# Swapping residues in an antibody Fv against a YjbQ family protein

The target is a YjbQ family protein from the PVC group.

Target sequence: MQKISIQTTSQTDFVNVDALINQYIHEQDFINGILTLFIPHTTAGITLNENADPDVSADMEKILDHMVPWENDYAHAEGNSAAHVKASMMGSSATLFIEDKRMQQGTWQSVYLCEFDGPRTRQIWMKGIPS

Starting Fv, with heavy (HC) and light (LC) chains each numbered sequentially: VH: EVQLQQSGPELVKPGASVKISCKASGYIFEFTVMNWVKQSPEKSLEWIGEMLPVNGQKTYNQNFKAKATLTVDQSSSTAYMQLKSLTSEDSAVYYCARLISDEESPKSSTLDVWGTGTTVTVSS VL: DIQMTQSPASLSASVGATVTITCRTSENIYKKLAWYQQRQGKSPQLLVYAASNLEDGVPSRFSGSGSGTQYSLKINSLQSEDVARYYCQHNYKLPRTFGGGTQLEIK

Here is the predicted structure of the unmutated complex.
Amino acid sequence: MQKISIQTTSQTDFVNVDALINQYIHEQDFINGILTLFIPHTTAGITLNENADPDVSADMEKILDHMVPWENDYAHAEGNSAAHVKASMMGSSATLFIEDKRMQQGTWQSVYLCEFDGPRTRQIWMKGIPS
Amino acid sequence: EVQLQQSGPELVKPGASVKISCKASGYIFEFTVMNWVKQSPEKSLEWIGEMLPVNGQKTYNQNFKAKATLTVDQSSSTAYMQLKSLTSEDSAVYYCARLISDEESPKSSTLDVWGTGTTVTVSS
Amino acid sequence: DIQMTQSPASLSASVGATVTITCRTSENIYKKLAWYQQRQGKSPQLLVYAASNLEDGVPSRFSGSGSGTQYSLKINSLQSEDVARYYCQHNYKLPRTFGGGTQLEIK
């Protein structure tokens, strides 16, 4: 299992991590199999979403903030309950199919680390199961 | 004890370049973001940018993208900032500062330790 | 970029006085605000993080408060060693930006 560090740049930040995944595939000579990504954080998550239009990320942030406002008289002393909820909505893992050293994705899909309490240094844990 | 020791003062001519070092000790350098800040003679502070040593990820303030280049040497726990095409407006004190990165700490995303400072004077 | 408007620019007060420095932000920064003290010829030192949390070793006469776009640093029982320049700075998103600073002097 390999651990990758990423610095995020804002409270909400959708970071395209395809390049990091491709680097892992190359460095490990991972030809075919299943690659699992895991986010070991309670205030960040992972998802696959559109890579072509930055307005998608902007709209996602706006909609999530409307659904889960940052301030809503929450009991949690750190005041980041919204980040915990948003991270739970994204989920903490992704499963990728690797064939001939390539991620198998839809044309418009990329893998995103979803930061909800940044800027912070975050990790992605990557583990491959060859086939 | 966390310490950030910077290189000494620089007196340089317009158009030259300078490379400032920031040697870190007392913490795990490779996983801790290093930041750089400019303090003008008028005492205003401007964030220049940051770099994560383990993977070389950088973010620059737009105002400094053409001026500054951030690098690190992980083996010596040293961060560097190169300033190029110097003008009198680049005369300042330059600080490195580390970003705390403890998910469990309310101090997360805070610049908690600052370097000793490096005075750069651009003479005409 | 988030503009940080710090006031006053300079402040003079007697030993023992209570002083307040304010920092207004151009947008909500959700208490992601730090206060720094810089004594003459020294590096900045962290005083307050997350708007209201005192850094270890900082005297209890310092306190931070605020939320949204309005934040304050208060110094009770002003001491001669408190002569310094004070800055607010946000950690909500990049780029990080600073207030213009407040120079504190003793009358």
């Amino acid at each position: 299992m390999q651990k990758i560090s990423i610095q995020t740049t804002s409270q909400t930040d959708f970071v395209n991590v395809d390049a990091l995944i491709n680097q892992y595939i190359h460095e490990q000579d991972f030809i075919n199999g299943i690659l699992t990504l895991f986010i070991p954080h309670t205030t960040a998550g992972i998802t696959l979403n559109e890579n072509a239009d930055p307005d998608v990320s902007a709209d996602m942030e706006k909609i999530l903030d409307h659904m889960v406002p940052w301030e809503n008289d929450y009991a949690h002393a750190e005041g980041n309950s919204a980040a915990h909820v948003k991270a739970s909505m994204m989920g903490s893992s992704a499963t990728l199919f690797i064939e001939d050293k390539r991620m198998q994705q839809g044309t418009w899909q990329s893998v995103y680390l979803c930061e909800f309490d940044g800027p912070r240094t975050r990790q992605i844990w990557m583990k491959g199961i060859p086939s | 004890e966390v310490q950030l020791q910077q290189s000494g003062p620089e007196l340089v001519k317009p158009g030259a370049s300078v490379k400032i070092s920031c040697k870190a000790s007392g913490y795990i350098f490779e996983f801790t973001v290093m930041n750089w800040v400019k303090q003008s003679p008028e005492k205003s502070l401007e964030w220049i940018g940051e770099m994560l040593p383990v993977n070389g990820q950088k973010t620059y303030n737009q105002n400094f993208k053409a001026k500054a280049t951030l690098t690190v040497d992980q083996s010596s726990s040293t961060a560097y900032m190169q300033l190029k095409s110097l003008t009198s407006e680049d005369s300042a004190v330059y600080y490195c500062a580390r970003l705390i990165s403890d998910e469990e700490s309310p101090k997360s995303s805070t610049l908690d330790v600052w370097g000793t400072g490096t005075t750069v004077t651009v003479s005409s | 970029d988030i503009q940080m408007t710090q006031s006053p620019a300079s402040l003079s007060a007697s030993v023992g006085a209570t002083v307040t420095i304010t920092c207004r932000t151009s947008e909500n920064i959700y208490k992601k605000l730090a206060w720094y003290q810089q004594r003459q010829g020294k590096s900045p030192q962290l005083l307050v993080y997350a708007a209201s949390n005192l850094e270890d070793g900082v005297p209890s006469r310092f306190s931070g408060s605020g939320s949204g776009t309005q934040y304050s640093l208060k110094i009770n029982s002003l001491q001669s060693e408190d002569v310094a320049r004070y800055y607010c700075q946000h950690n909500y998103k990049l780029p990080r930006t600073f207030g213009g600073g407040t120079q504190l002097e003793i009358k």

All structures here are computed, and each swap's effect is inferred from the modelled interface rather than measured.

## HC F31→Y and V33→Y

What happens with two tyrosines in CDR-H1?

Result: Predicted binding is much weaker, so the starting design remains the parent sequence. HC V33 rested against target Q7, while HC F31 only grazed target S5 and T121. The mutant cannot be placed reliably. A ring at 33 may crowd Q7, but neither swap is tested alone.

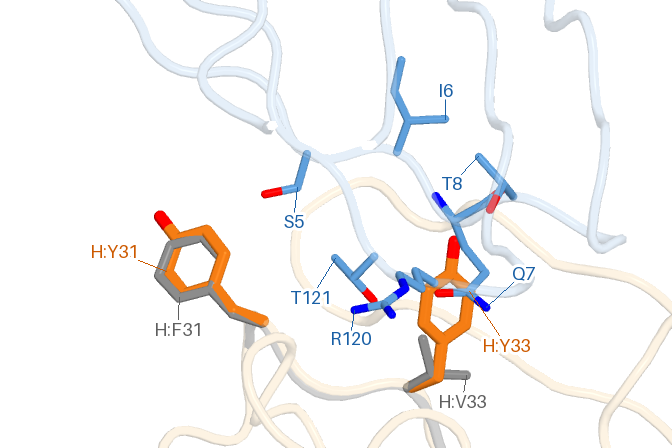
HC V33→Y and F31→Y, laid onto the earlier pose near target Q7 and T121, with old side chains gray, new ones orange and target residues blue. Throughout, dashed lines are the polar contacts of just the one model drawn; the text follows the consensus of the predictions, so the two can differ.

## HC E103→Y and S105→D

How does CDR-H3 respond to losing one acid and gaining another?

Result: The mutant is inferior by the score and is dropped. HC E103 hydrogen-bonded to target H41 and, through its backbone, R120. Tyrosine lies against H41 but bonds to target Q123 instead. HC 105, formerly just brushing target E78, now makes a backbone bond to R120. This rearrangement may not repay the lost H41 bond.

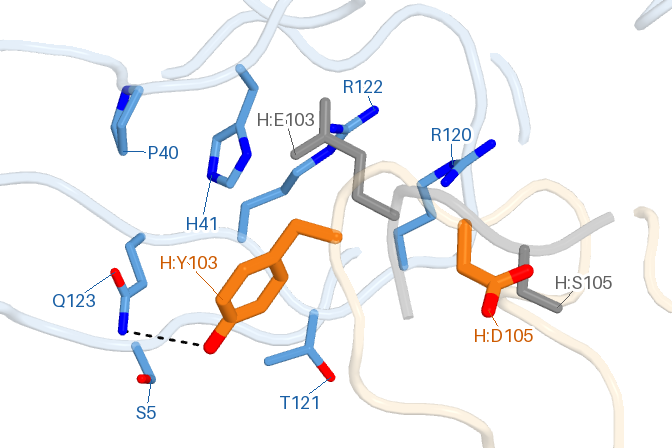
HC E103→Y and S105→D near target H41, R120 and Q123.

## HC S108→A

What is this CDR-H3 hydroxyl worth?

Result: The swap is predicted to be tolerated, and the parent sequence stands. Serine hydrogen-bonded to target R120, which alanine hardly reaches. The bond therefore seems dispensable, perhaps because water can replace it.

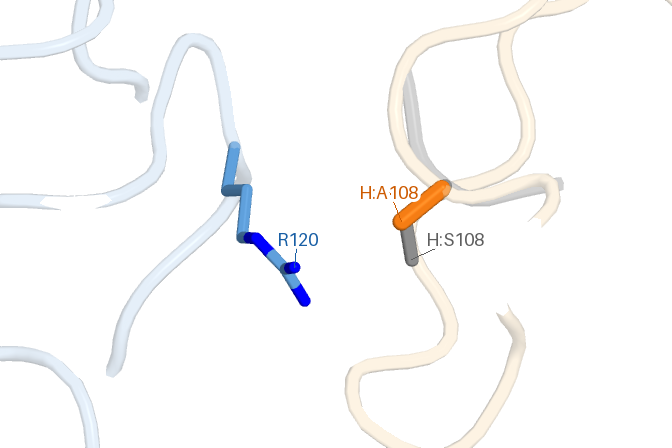
HC S108→A beside target R120.

## HC L52→P, T59→R and S108→T

What follows from two swaps in CDR-H2 and one in CDR-H3?

Result: The predicted effect is strongly negative, and none is kept. HC L52 covered target S5, I6 and T121, HC T59 skimmed target T9, and HC S108 bonded to target R120. No dependable binding pose emerges. Proline could distort CDR-H2, although either other swap may contribute.

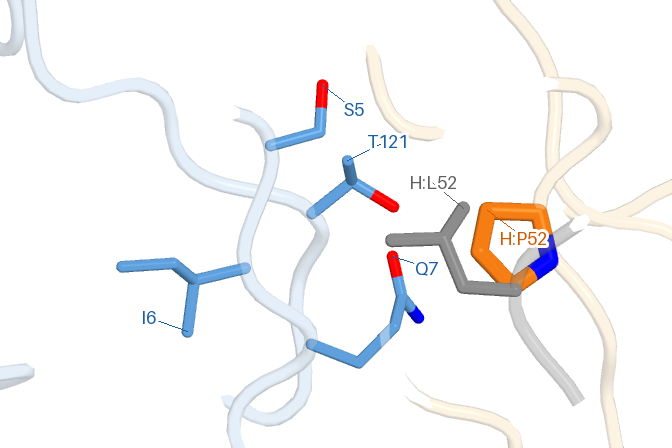
HC L52→P beside target S5, I6, Q7 and T121.

## HC E103→K and P106→E

What if CDR-H3 has one charge reversed and another added?

Result: Predicted binding is weaker, leaving the parent sequence in place. The mutant's position is uncertain, so the chemistry is conjecture. Lysine would replace the partner of target H41 with a positive charge near target R120. Glutamate would put a negative charge where HC P106 grazed target E78.

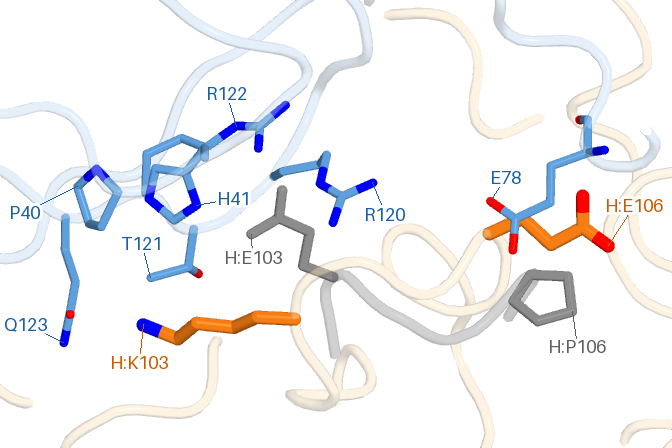
HC E103→K and P106→E near target H41, E78 and R120.

## LC Y30→A

How does removing a ring from CDR-L1 play out?

Result: This mutant is superior by the score and becomes the parent sequence. Tyrosine leaned on target W70, and alanine still does. A small side chain may fit more comfortably beside the tryptophan, though no new contact explains the gain.

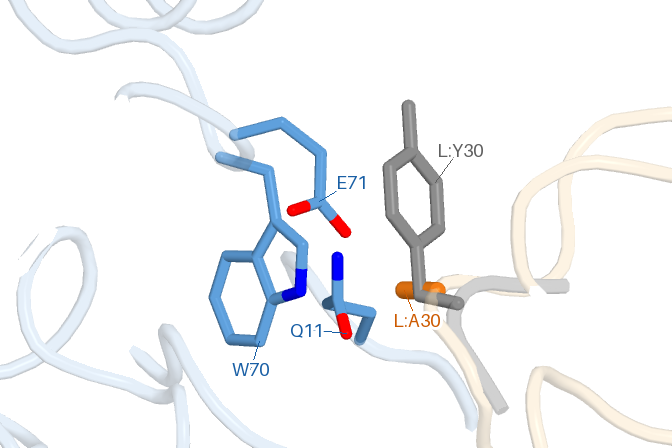
LC Y30→A near target Q11 and W70.

## HC S109→Q

What does a longer polar side chain do at this CDR-H3 position?

Result: The predicted effect is neutral, and serine stays. Serine hydrogen-bonded to the backbone of target P119, whereas glutamine lies along target R120. The exchange appears roughly even.

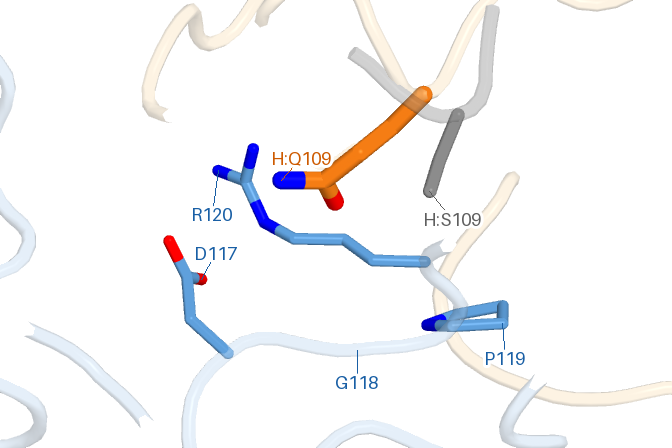
HC S109→Q beside target D117, G118, P119 and R120.

## HC F31→D, L99→I and E103→N

How do one CDR-H1 swap and two CDR-H3 swaps combine?

Result: Predicted binding is stronger, and all three enter the parent sequence. HC E103 bonded to target H41. The shorter, neutral asparagine sits against target T121 and bonds to its backbone, while its own backbone bonds to target R120. HC D31 has no lasting target contact, and the faint touch from HC 99 shifts from target Q7 to T121. Asparagine changes the contacts most, but the credit cannot be divided.

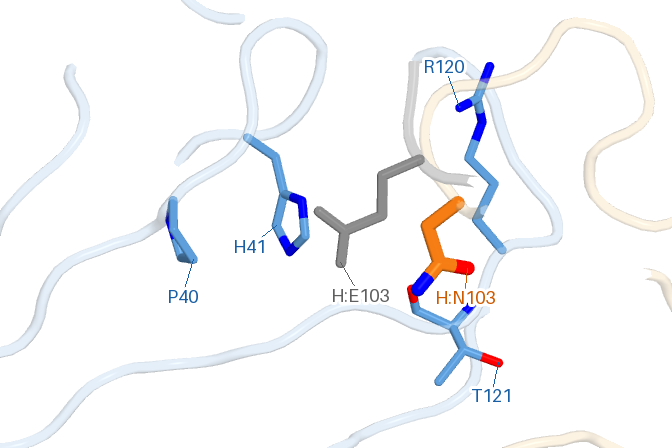
HC E103→N near target H41, R120 and T121.

## HC I100→Q

Does it matter whether this CDR-H3 residue is hydrophobic or polar?

Result: Predicted binding is essentially unchanged, so isoleucine remains. Neither side chain consistently reaches the target. Nearby HC N103 picks up a hydrogen bond to target H41, with no evident benefit.

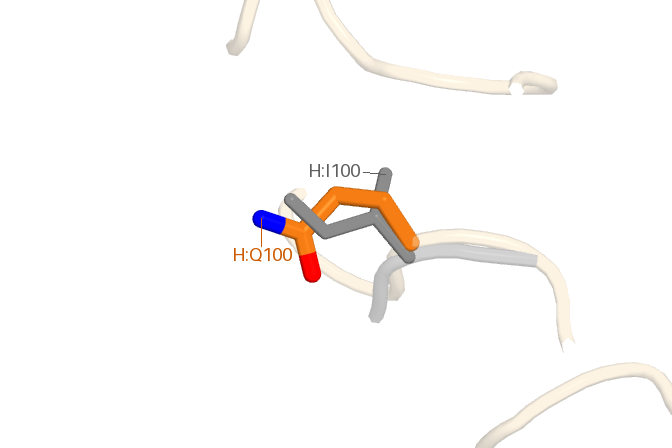
Close-up of HC I100→Q, with no target residue near enough to draw.

## HC N55→T

What happens when a CDR-H2 amide gives way to a branched hydroxyl side chain?

Result: The mutant is level by the score and is set aside. Asparagine bonded to the backbone of target S5, while threonine simply rests against S5. Close contact seems to serve about as well as that bond.

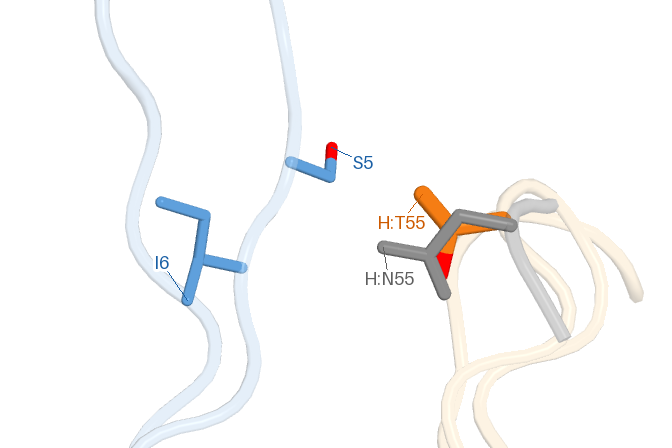
HC N55→T beside target S5 and I6.

## HC P53→V

What comes of replacing the proline in CDR-H2?

Result: The swap is predicted to be advantageous and joins the parent sequence. Neither residue holds a target contact, so the effect is probably indirect, perhaps a loop resettling once proline's constraint is lifted. Neighbouring HC L52 now also meets target Q7. HC S101 gains a hydrogen bond to target T121, as HC N103 loses its bond to the T121 backbone.

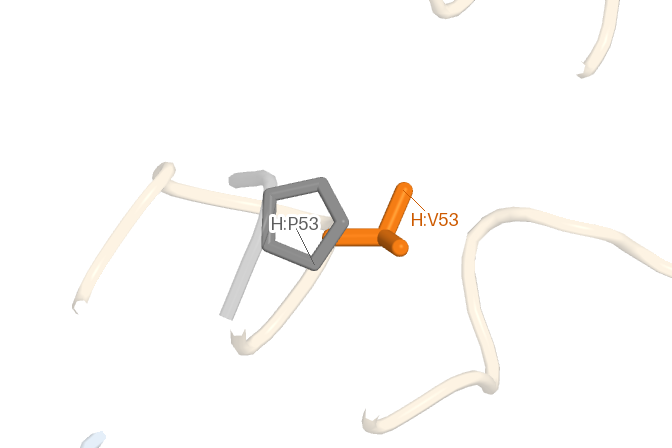
Close-up of HC P53→V, with no target residue near enough to draw.

## HC L52→G and N103→G

What if both CDR-H2 and CDR-H3 lose a side chain?

Result: The pair is predicted to be tolerated, but the parent sequence is retained. HC 52 gives up its contacts with target S5, I6 and T121 and only skims Q7. HC 103 leaves target H41, but its backbone bonds to R122 as well as R120.

Elsewhere, HC N55 and Q57 gain bonds to target Q7, and HC E104 to H41, while HC S101 and S109 lose theirs to T121 and P119. The loops apparently compensate by rearranging.

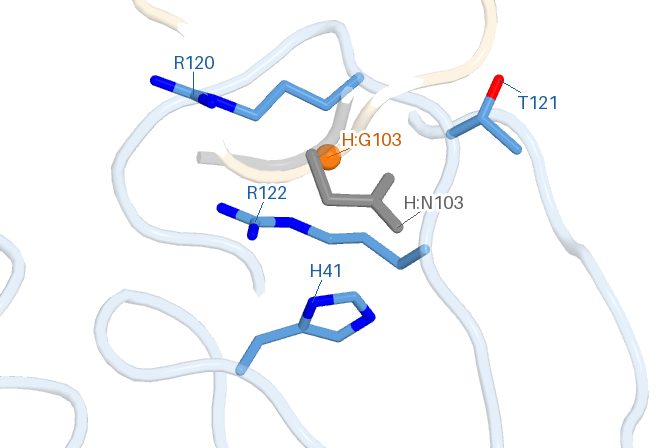
HC N103→G near target H41, R120 and R122.

## HC S109→Q and LC A30→T

How does glutamine at HC 109 fare alongside threonine in CDR-L1?

Result: The predicted effect is positive, giving a new parent sequence. Serine bonded only to the backbone of target P119. Glutamine's longer reach lets it bond to the backbones of D117, G118 and P119, and to R120, which it also lies along.

LC T30 keeps alanine's contact with target W70 and adds a hydrogen bond to Q11, while LC K32 settles against target D117. Glutamine alone was neutral earlier, so the gain may reflect threonine, the intervening swaps or their combination.

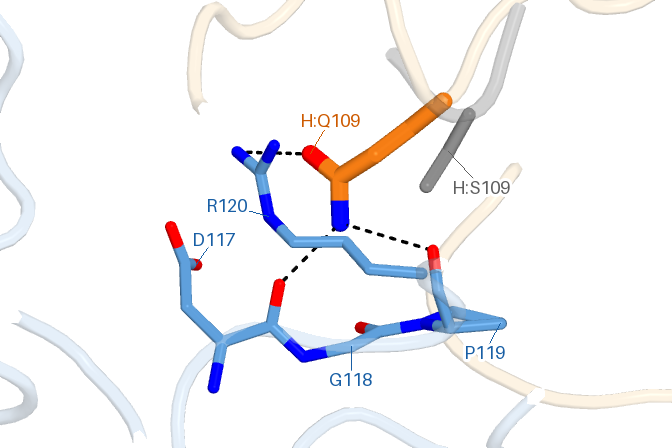
HC S109→Q beside target D117, G118, P119 and R120.

## HC L52→Y, LC K31→Y and LC Y92→F

What do aromatic swaps in CDR-H2, CDR-L1 and CDR-L3 bring?

Result: Together they are predicted to be severely damaging and are discarded. HC Y52 retains target Q7 and T121 but loses S5 and I6. LC 31, previously away from the target, just brushes W70 and E71. LC F92 preserves tyrosine's contact and backbone bond with target Q11.

HC V33 also leaves target Q7, and LC K32 loses its bond to Q11. Since glycine at HC 52 was tolerated in another mutant, crowding is a likelier explanation than lost leucine contacts, though no swap is isolated.

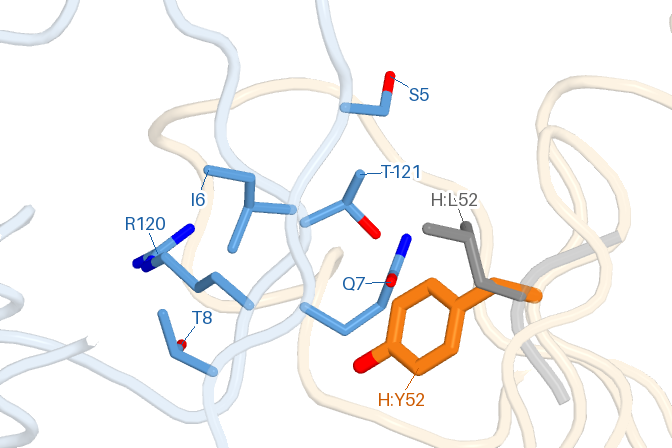
HC L52→Y near target S5, I6, Q7 and T121.

## The resulting design and what the target wants

The best design carries HC F31→D, P53→V, L99→I, E103→N and S109→Q, plus LC Y30→T. Its interface is confidently modelled, and its predicted binding is much stronger than the start's.

Final Fv: VH: EVQLQQSGPELVKPGASVKISCKASGYIFEDTVMNWVKQSPEKSLEWIGEMLVVNGQKTYNQNFKAKATLTVDQSSSTAYMQLKSLTSEDSAVYYCARIISDNESPKSQTLDVWGTGTTVTVSS VL: DIQMTQSPASLSASVGATVTITCRTSENITKKLAWYQQRQGKSPQLLVYAASNLEDGVPSRFSGSGSGTQYSLKINSLQSEDVARYYCQHNYKLPRTFGGGTQLEIK

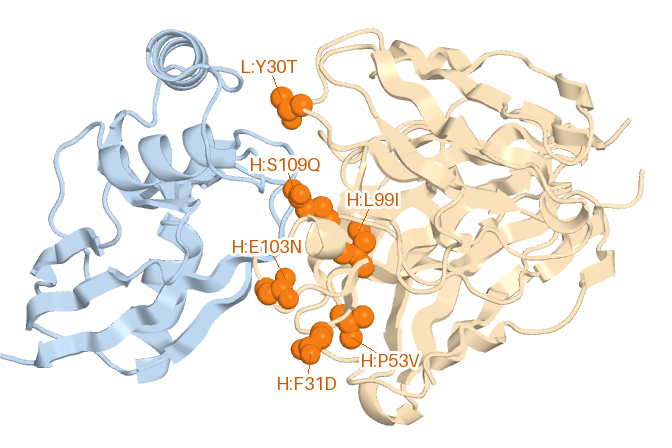
The whole final complex, with the target pale blue, the binder pale orange and side chains that differ from the start as orange spheres.

Along the target's S5–Q7 strand, the predictions favor modest hydrophobic side chains at HC V33 and L52, surrounded by polar partners at HC E50, N55 and Q57. They also prefer valine to proline at HC 53.

Around target D117–R122, the favored design offers hydrogen bonds from HC S101, Q109 and the CDR-H3 backbone. Acidic HC E104 bonds to target H41 and T42 and forms a salt bridge with R122, while HC 103 seems best kept small and neutral.

On the light chain, the predictions favor a small residue at LC 30 beside target W70, with threonine also reaching Q11. The modelled interface keeps a positive LC K32 opposite target D117, and backbone bonds from LC Y92 and L94 to target Q11 and T9.

The predictions argue against tyrosine at LC 30 and, more tentatively because these came with other swaps, tyrosine at HC 33, 52 or 103, proline at HC 52 and lysine at HC 103.